The starting design is an antibody Fv that sits against a strongly basic face of a DUF6894 domain-containing protein from Methylobacterium. Its VH loops cover a target loop and the adjoining strands, while its VL loops reach toward a helix. Residues are numbered sequentially along each chain. All structures and binding outcomes here are computed predictions, and none has been measured experimentally.

Target: MPTRLYRFHCTDGHDLVADLRGKRLPTVALVRMHAERVALKLMRGGGKLDWSAWQVDVYDATGRPVTSKPFTDLLR

Starting design: VH: EVQLVESGGGLVQPGGSLRLSCEASEITLSDYNMNWVRQAPGKGLEWVSIIVDVDNIHYADSVKGRFTISRDNSKNTMYLQMNSLRAEDTAVYYCARENEFDAFDFWGQGTLVTVSS VL: QSVLTQPPSVSAAPGQKVTISCSGSSSNIGSEDVSWYQQLPGTAPKLLIYDNNKRASGIPDRFSGSKSGTSATLGITGLQTGDEADYYCGTRDKTTPEDVFGGGTKLTVL

Predicted structure:
Amino acid sequence: MPTRLYRFHCTDGHDLVADLRGKRLPTVALVRMHAERVALKLMRGGGKLDWSAWQVDVYDATGRPVTSKPFTDLLR
Amino acid sequence: EVQLVESGGGLVQPGGSLRLSCEASEITLSDYNMNWVRQAPGKGLEWVSIIVDVDNIHYADSVKGRFTISRDNSKNTMYLQMNSLRAEDTAVYYCARENEFDAFDFWGQGTLVTVSS
Amino acid sequence: QSVLTQPPSVSAAPGQKVTISCSGSSSNIGSEDVSWYQQLPGTAPKLLIYDNNKRASGIPDRFSGSKSGTSATLGITGLQTGDEADYYCGTRDKTTPEDVFGGGTKLTVL
């Protein structure tokens, strides 16, 4: 199955945690699942930080936005 | 079945060059993040380089500026051009494929590079 | 000098169980998922465990993985002589594009 390269950046509008490698995924369903994993991993590593303004912004290889997921969607 | 076959290893003097190849079967290399991992004799595993795409390539600090990873999609082959070789580059070099959880789920059998005077 | 710390060796008799530890830091095991590799003598590494506790295709359920805090553990039950190998943990580091490995653990089945 052909795959496409995506980048999963996390931001609160001020700070950026950039995805240095990117990830090859074959389906939009897997892109959405990976966005959730990226957010959960960052929150797990960051401890007691306030994540309420944070989101995962997903871009394709050409830099076009694909989807965005607020961290608050994963907390509920 | 998926196979990864490395070639191009050999004996070379310090300062010399070698090009390693990793030819894949049953998969299209450009669908995967592909890696080089090396193992010095009697030592552990050391990550060397990854190619995600032609403009998305990373190297271990120990090889930056000396090694170049590349891919030829028409031959389904990944390369590692190794220049300015040093004694500490002596190792078995493996190519390895990442799965969707970033683990190395397929490895070649390796090719030995010996850098010696 | 490996980023992840493993015991250099472990041993147990056939049929027994053994665990192999892998200690890291908050930037690697604490933040990223762990994989385990088996390297039989004279062969390439083979994936055993990925995503902390998932078995690779064809790996029997007597191999298991777990993670807590900045440490991971590979468990092997029902030891067989064919399990004699070197075992490596591996993970990413959230601060670099690199993969990191443990120094390896030699398992001897006596």

Salt bridges dominate the starting interface. VH Glu98 and VL Asp99 pair with target Arg21, VH Asp102 with target Lys23, and VH Asp53 with target Arg24. VL Glu32, Asp33 and Asp51 engage Arg37 and Lys41 on the target helix. Each trial is compared with the parent, meaning the best design so far.

The first trial changes VH Ser30 to Glu, in CDR-H1, and predicted binding is unchanged. Both residues hydrogen-bond to target Arg24 through their backbone, so the side chain appears to matter little. Ser30 stays.

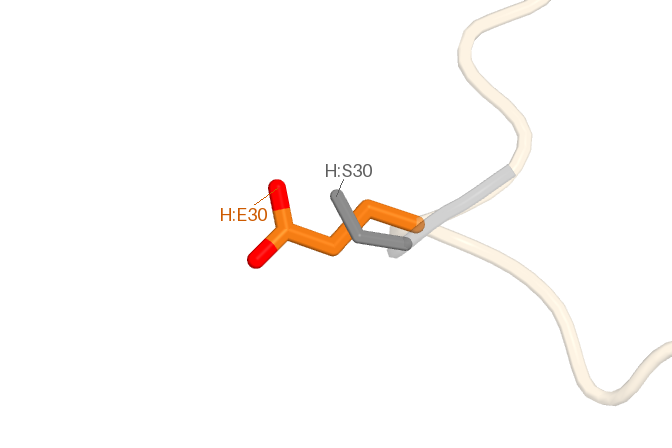
VH Ser30 to Glu, with the old side chain gray and the new one orange; target residues, blue in close-ups, are too distant to be drawn here. Each close-up shows one of several predicted models, with close polar atoms joined by dashes; some don't hold up in repeat predictions, and the text doesn't count them.

Trial 2 combines VH Tyr32 to Gln with VL Gly30 to Phe, and the result is level with the parent by the score. VH position 32 only grazes target Arg24 with either side chain. Phe30 rests against target Arg44 and Gly45, which the glycine hardly reaches, but the pair yields no net gain and is dropped.

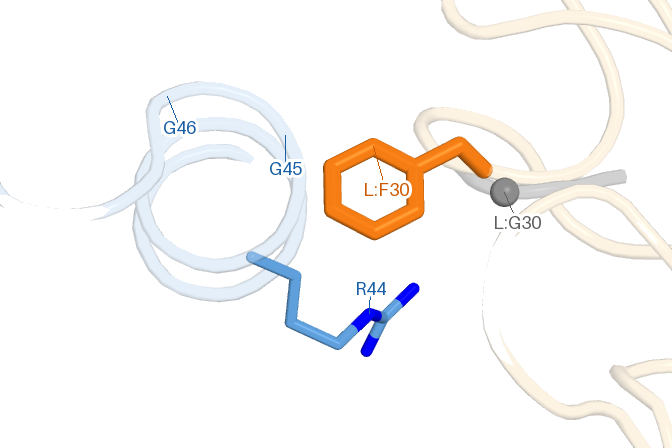
VL Gly30 to Phe, with target Arg44, Gly45 and Gly46.

With VH Ser30 to Asp and VH Phe101 to Gln, trial 3 reduces predicted binding. In the parent, Ser30 bonds to target Arg24 and Phe101, in CDR-H3, lies against target Arg37. The variant cannot be placed reliably and is discarded. Since position 30 tolerates Glu, loss of the hydrophobic ring is the likelier cause, although it is not tested alone.

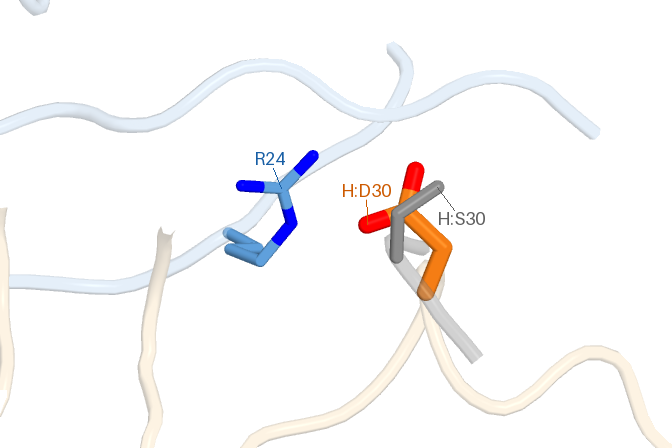
VH Ser30 to Asp, with target Arg24.

Trial 4 changes VH Glu100 to Trp and VL Gly30 to Ile, and predicted binding is improved. Glu100 offers only a backbone hydrogen bond to target Lys23. Trp100 keeps that bond and lays its indole against target Thr3, Leu25, Pro26 and Leu30, a largely nonpolar patch suited to a broad ring. Ile30 meets target Gly45, and VH Phe101 gains contact with target Met33. Both substitutions enter the parent, though this trial cannot divide the credit between them.

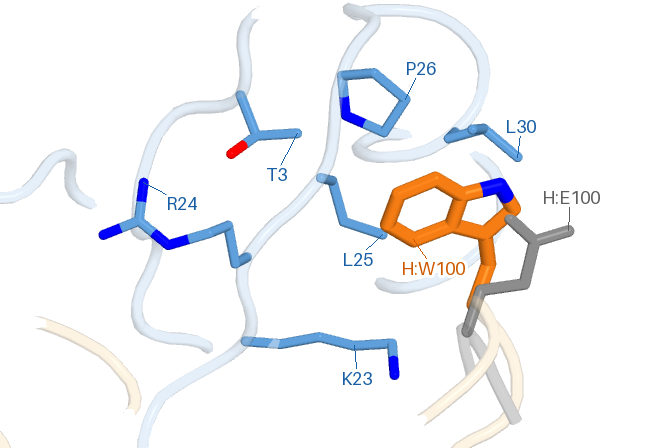
VH Glu100 to Trp, with target Thr3, Lys23, Arg24, Leu25, Pro26 and Leu30.

VH Val52 to Asp and VH Phe101 to Tyr, made together in trial 5, give a design far inferior by the score. The parent's Val52, in CDR-H2, touches target Leu5 and bonds to target Arg24 through its backbone, while Phe101 contacts target Met33 and Arg37. No dependable binding arrangement emerges for the variant. Burying either a carboxylate or a hydroxyl at these sites could be costly, and neither is retained.

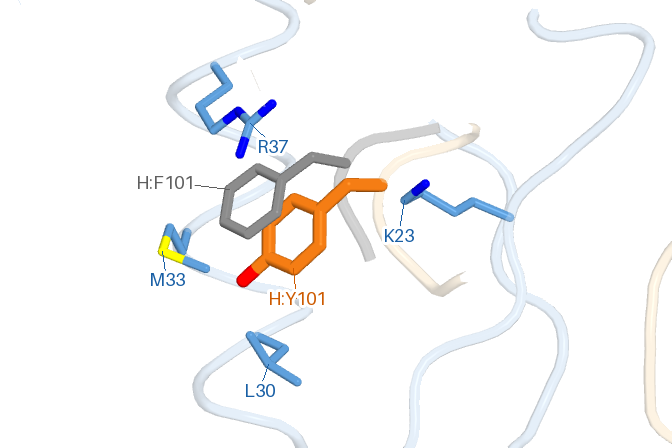
VH Phe101 to Tyr, with target Lys23, Leu30, Met33 and Arg37.

In trial 6, VH Ser30 to Gly and VH Ile50 to Ser leave predicted binding unchanged. Position 30 remains peripheral. Ser50 trades the isoleucine's nonpolar contact with target Arg21 for a hydrogen bond, and VH His58 now leans on that arginine. These exchanges may offset one another, and the parent stands.

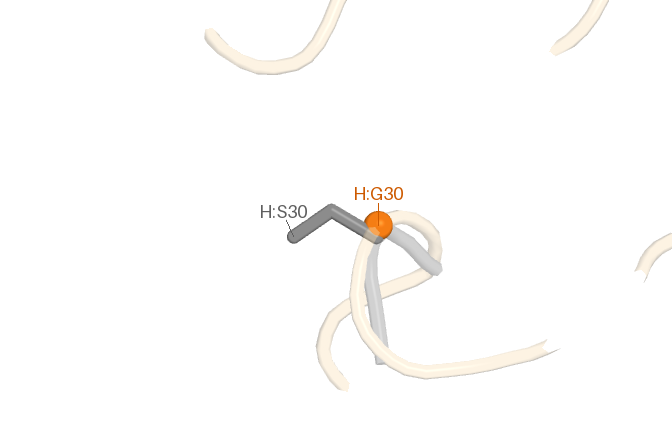
VH Ser30 to Gly, with no target residue near enough to be drawn.

Trial 7 pairs VH Tyr32 to Trp with VH Phe101 to Leu and ties with the parent by the score. Trp32, like the tyrosine, scarcely reaches target Arg24. Leu101 loses target Met33 but still lies along target Arg37, suggesting that an aliphatic side chain can serve here. Neither is adopted.

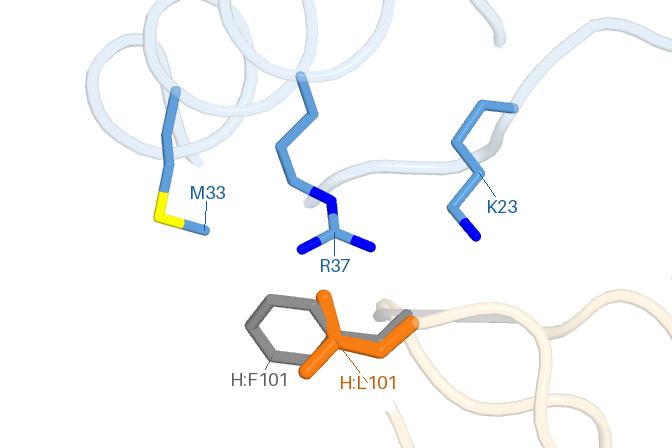
VH Phe101 to Leu, with target Lys23, Met33 and Arg37.

Changing VL Asp51 to Tyr and VL Glu98 to Tyr in trial 8 reduces predicted binding. The parent's Asp51, in CDR-L2, forms a salt bridge with target Arg37, whereas Glu98, in CDR-L3, only brushes target Arg21. The variant's position on the target is uncertain. Removing two acids opposite a basic surface plausibly explains the loss, and both are kept.

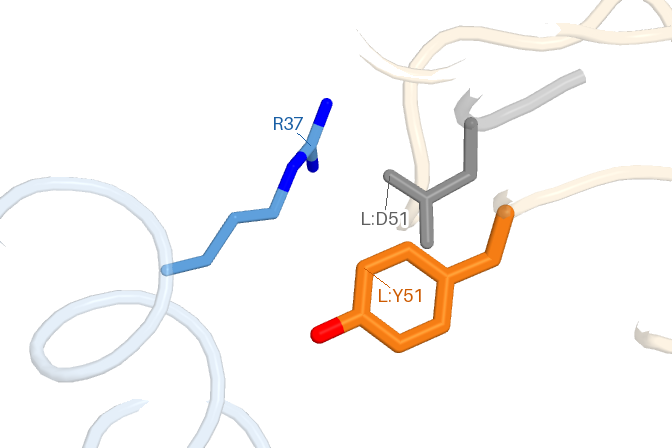
VL Asp51 to Tyr, with target Arg37.

Trial 9, VH Asn56 to Ser with VL Arg92 to Gln, is far superior by the score. Ser56 preserves the asparagine's hydrogen bond to the backbone of target Arg21. Arg92, in CDR-L3, holds a positive charge close to that same arginine, whereas Gln92 keeps the contact without the charge. VH Asp31 also gains a hold on target Thr3, and VH Asn33 bonds to the backbone of target Gly22. Relief of repulsion is a reasonable explanation, but neither substitution is isolated. Both are carried forward.

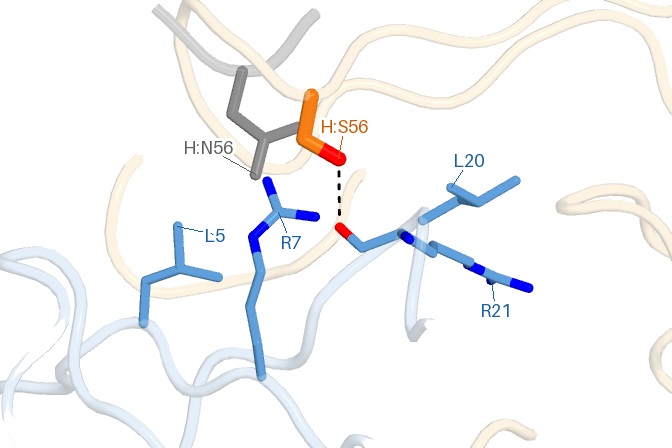
VH Asn56 to Ser, with target Leu5, Arg7, Leu20 and Arg21.

Predicted binding is reduced in trial 10, which changes VL Ile30 to Val. In this parent, Ile30 of CDR-L1 both presses against target Arg44 and bonds to it through the backbone. The shorter valine keeps only the bond, and neighboring VL Ser31 loses its own bond to Arg44. The extra carbon apparently helps seat the loop, so Ile30 remains.

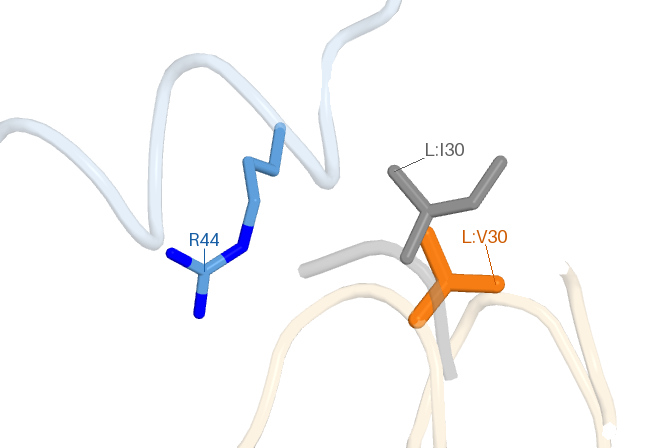
VL Ile30 to Val, with target Arg44.

Trial 11 changes VL Ile30 to Tyr and VL Ser31 to Trp, and is inferior by the score. Both parent residues touch and hydrogen-bond to target Arg44. The aromatic pair gives up those contacts, with Tyr30 lying on target Gly45 and Trp31 on target Gly45 and Gly46. Their combined bulk may displace the loop, and they are not kept.

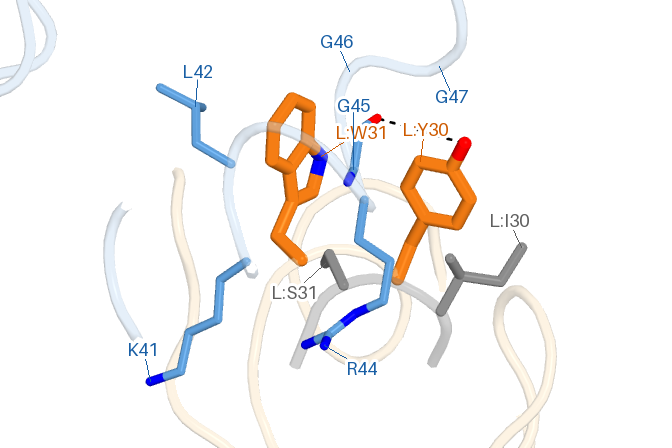
VL Ile30 to Tyr and Ser31 to Trp, with target Lys41, Leu42, Arg44 and Gly45 through Gly47.

VH Asn35 to Arg, in trial 12, improves predicted binding. Asn35, in CDR-H1, has no stable target contact, while Arg35 brings a like charge near target Arg21. Salt bridges from VH Glu98 and VL Asp99 to Arg21 disappear, as does that from VH Asp53 to target Arg24. In exchange, VL Gln92 bonds to Arg21, VH Val52 meets Arg24, and VH Glu98 lies against target Lys23. These contacts do not readily explain the gain. Arg35 joins the parent.

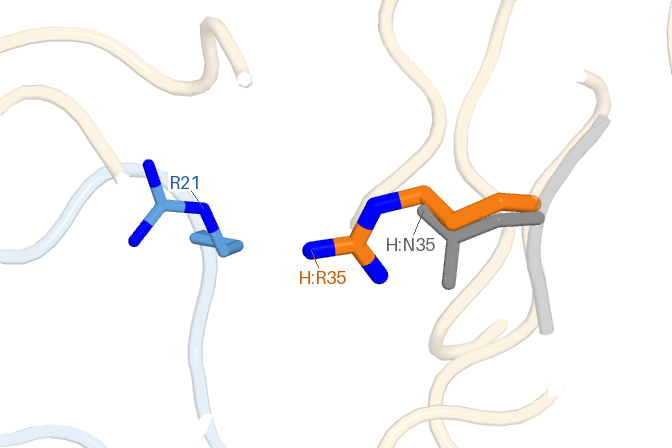
VH Asn35 to Arg, with target Arg21.

Trial 13 combines VH Asn33 to Gln with the reversion of VH Arg35 to Asn, and predicted binding is unchanged. Asn33, in CDR-H1, bonds to the backbone of target Gly22 and Arg24. Gln33 keeps the Arg24 bond and lies against target Lys23 and Arg24. The salt bridges of VH Asp53 to Arg24 and VH Glu98 to target Arg21 return, while VH Asp31 loses contacts with target Thr3. The parent is retained.

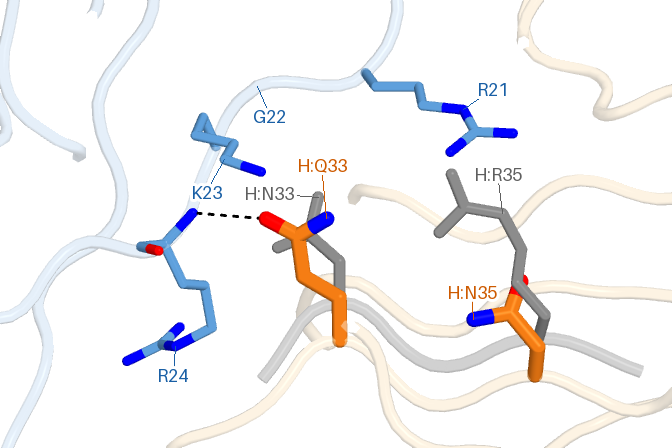
VH Asn33 to Gln and Arg35 to Asn, with target Arg21, Gly22, Lys23 and Arg24.

Tested alone in trial 14, VH Asn33 to Gln makes no appreciable difference to the score. The longer amide again exchanges the target Gly22 bond for contact with target Lys23 and Arg24, and is not adopted. Because Gln33 performs similarly with either Arg or Asn at VH position 35, the benefit of Arg35 seems to depend on its surroundings.

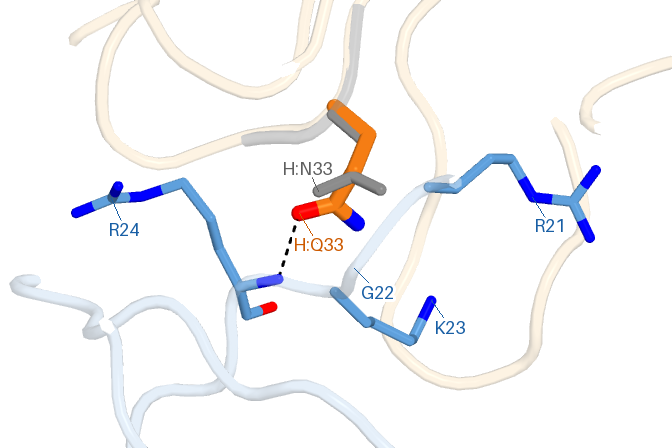
VH Asn33 to Gln, with target Arg21, Gly22, Lys23 and Arg24.

In trial 15, VH Asn33 to Gln accompanies VL Thr95 to Asn, and predicted binding holds steady. Gln33 behaves as before. Thr95, in CDR-L3, skims target Val17 and Leu20, and Asn95 skims only Leu20, so little seems to be at stake there. The parent stays.

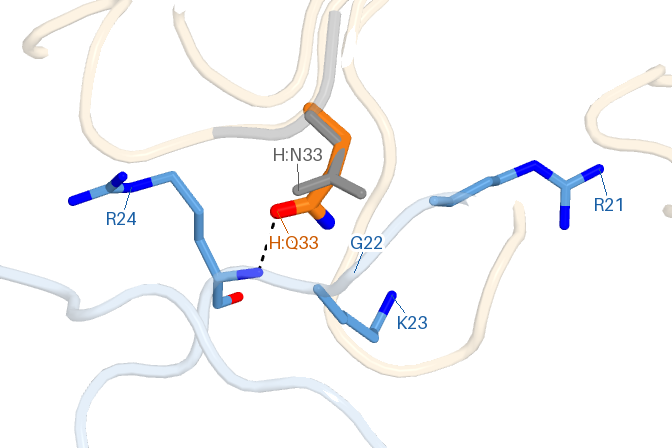
VH Asn33 to Gln, with target Arg21, Gly22, Lys23 and Arg24.

Trial 16 reverts VH Trp100 to Glu, and predicted binding is reduced. Contacts with target Thr3, Leu25, Pro26 and Leu30 give way to a backbone hydrogen bond to target Arg37. This isolates the tryptophan's contribution and suggests that covering the nonpolar patch is worth more than another acid. Trp100 is kept.

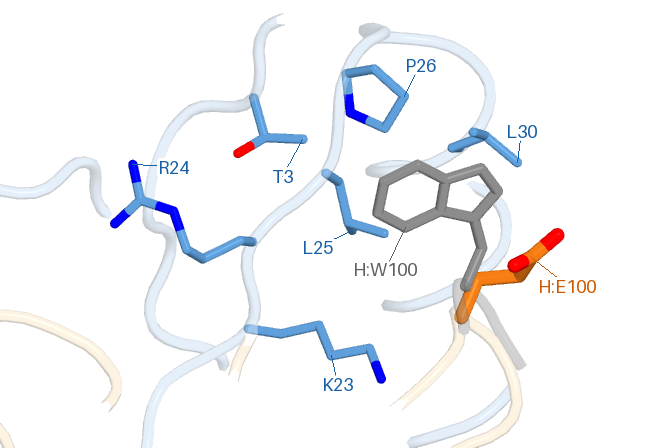
VH Trp100 to Glu, with target Thr3, Lys23, Arg24, Leu25, Pro26 and Leu30.

The best design is that of trial 12, which carries VH Arg35, Ser56 and Trp100 with VL Ile30 and Gln92. Its interface is modelled with confidence, and its predicted binding is greatly improved over the start.

Final design: VH: EVQLVESGGGLVQPGGSLRLSCEASEITLSDYNMRWVRQAPGKGLEWVSIIVDVDSIHYADSVKGRFTISRDNSKNTMYLQMNSLRAEDTAVYYCARENWFDAFDFWGQGTLVTVSS VL: QSVLTQPPSVSAAPGQKVTISCSGSSSNIISEDVSWYQQLPGTAPKLLIYDNNKRASGIPDRFSGSKSGTSATLGITGLQTGDEADYYCGTQDKTTPEDVFGGGTKLTVL

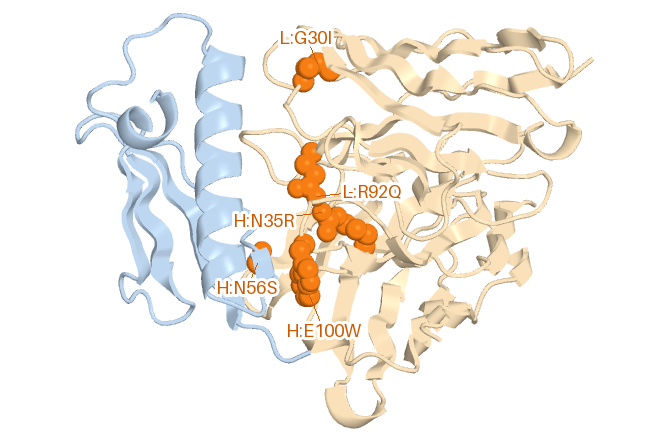
The whole final complex, with the target pale blue, the binder pale orange and side chains that differ from the start as orange spheres.

The predictions favor a binder that combines acidic side chains with well-placed hydrophobic ones. VH Trp100 covers the target's Leu25, Pro26 and Leu30 patch, and a nonpolar residue, Phe or Leu, suits VH position 101 beside the helix. VH Glu98 and Asp102 and VL Glu32, Asp33 and Asp51 match the charges of target Lys23, Arg37, Lys41 and Arg44. Around target Arg21, the favored design uses neutral polar VH Ser56 and VL Gln92, although VH Arg35 shows that a nearby positive charge is not always penalized. Either amide serves at VH position 33, facing the target backbone, and Ile is preferred to Val at VL position 30.

The predictions disfavor Glu at VH position 100 and paired aromatics at VL positions 30 and 31. Polar substitutions at VH positions 52 and 101 and removal of VL Asp51 also warrant caution, though each is tested only alongside another change.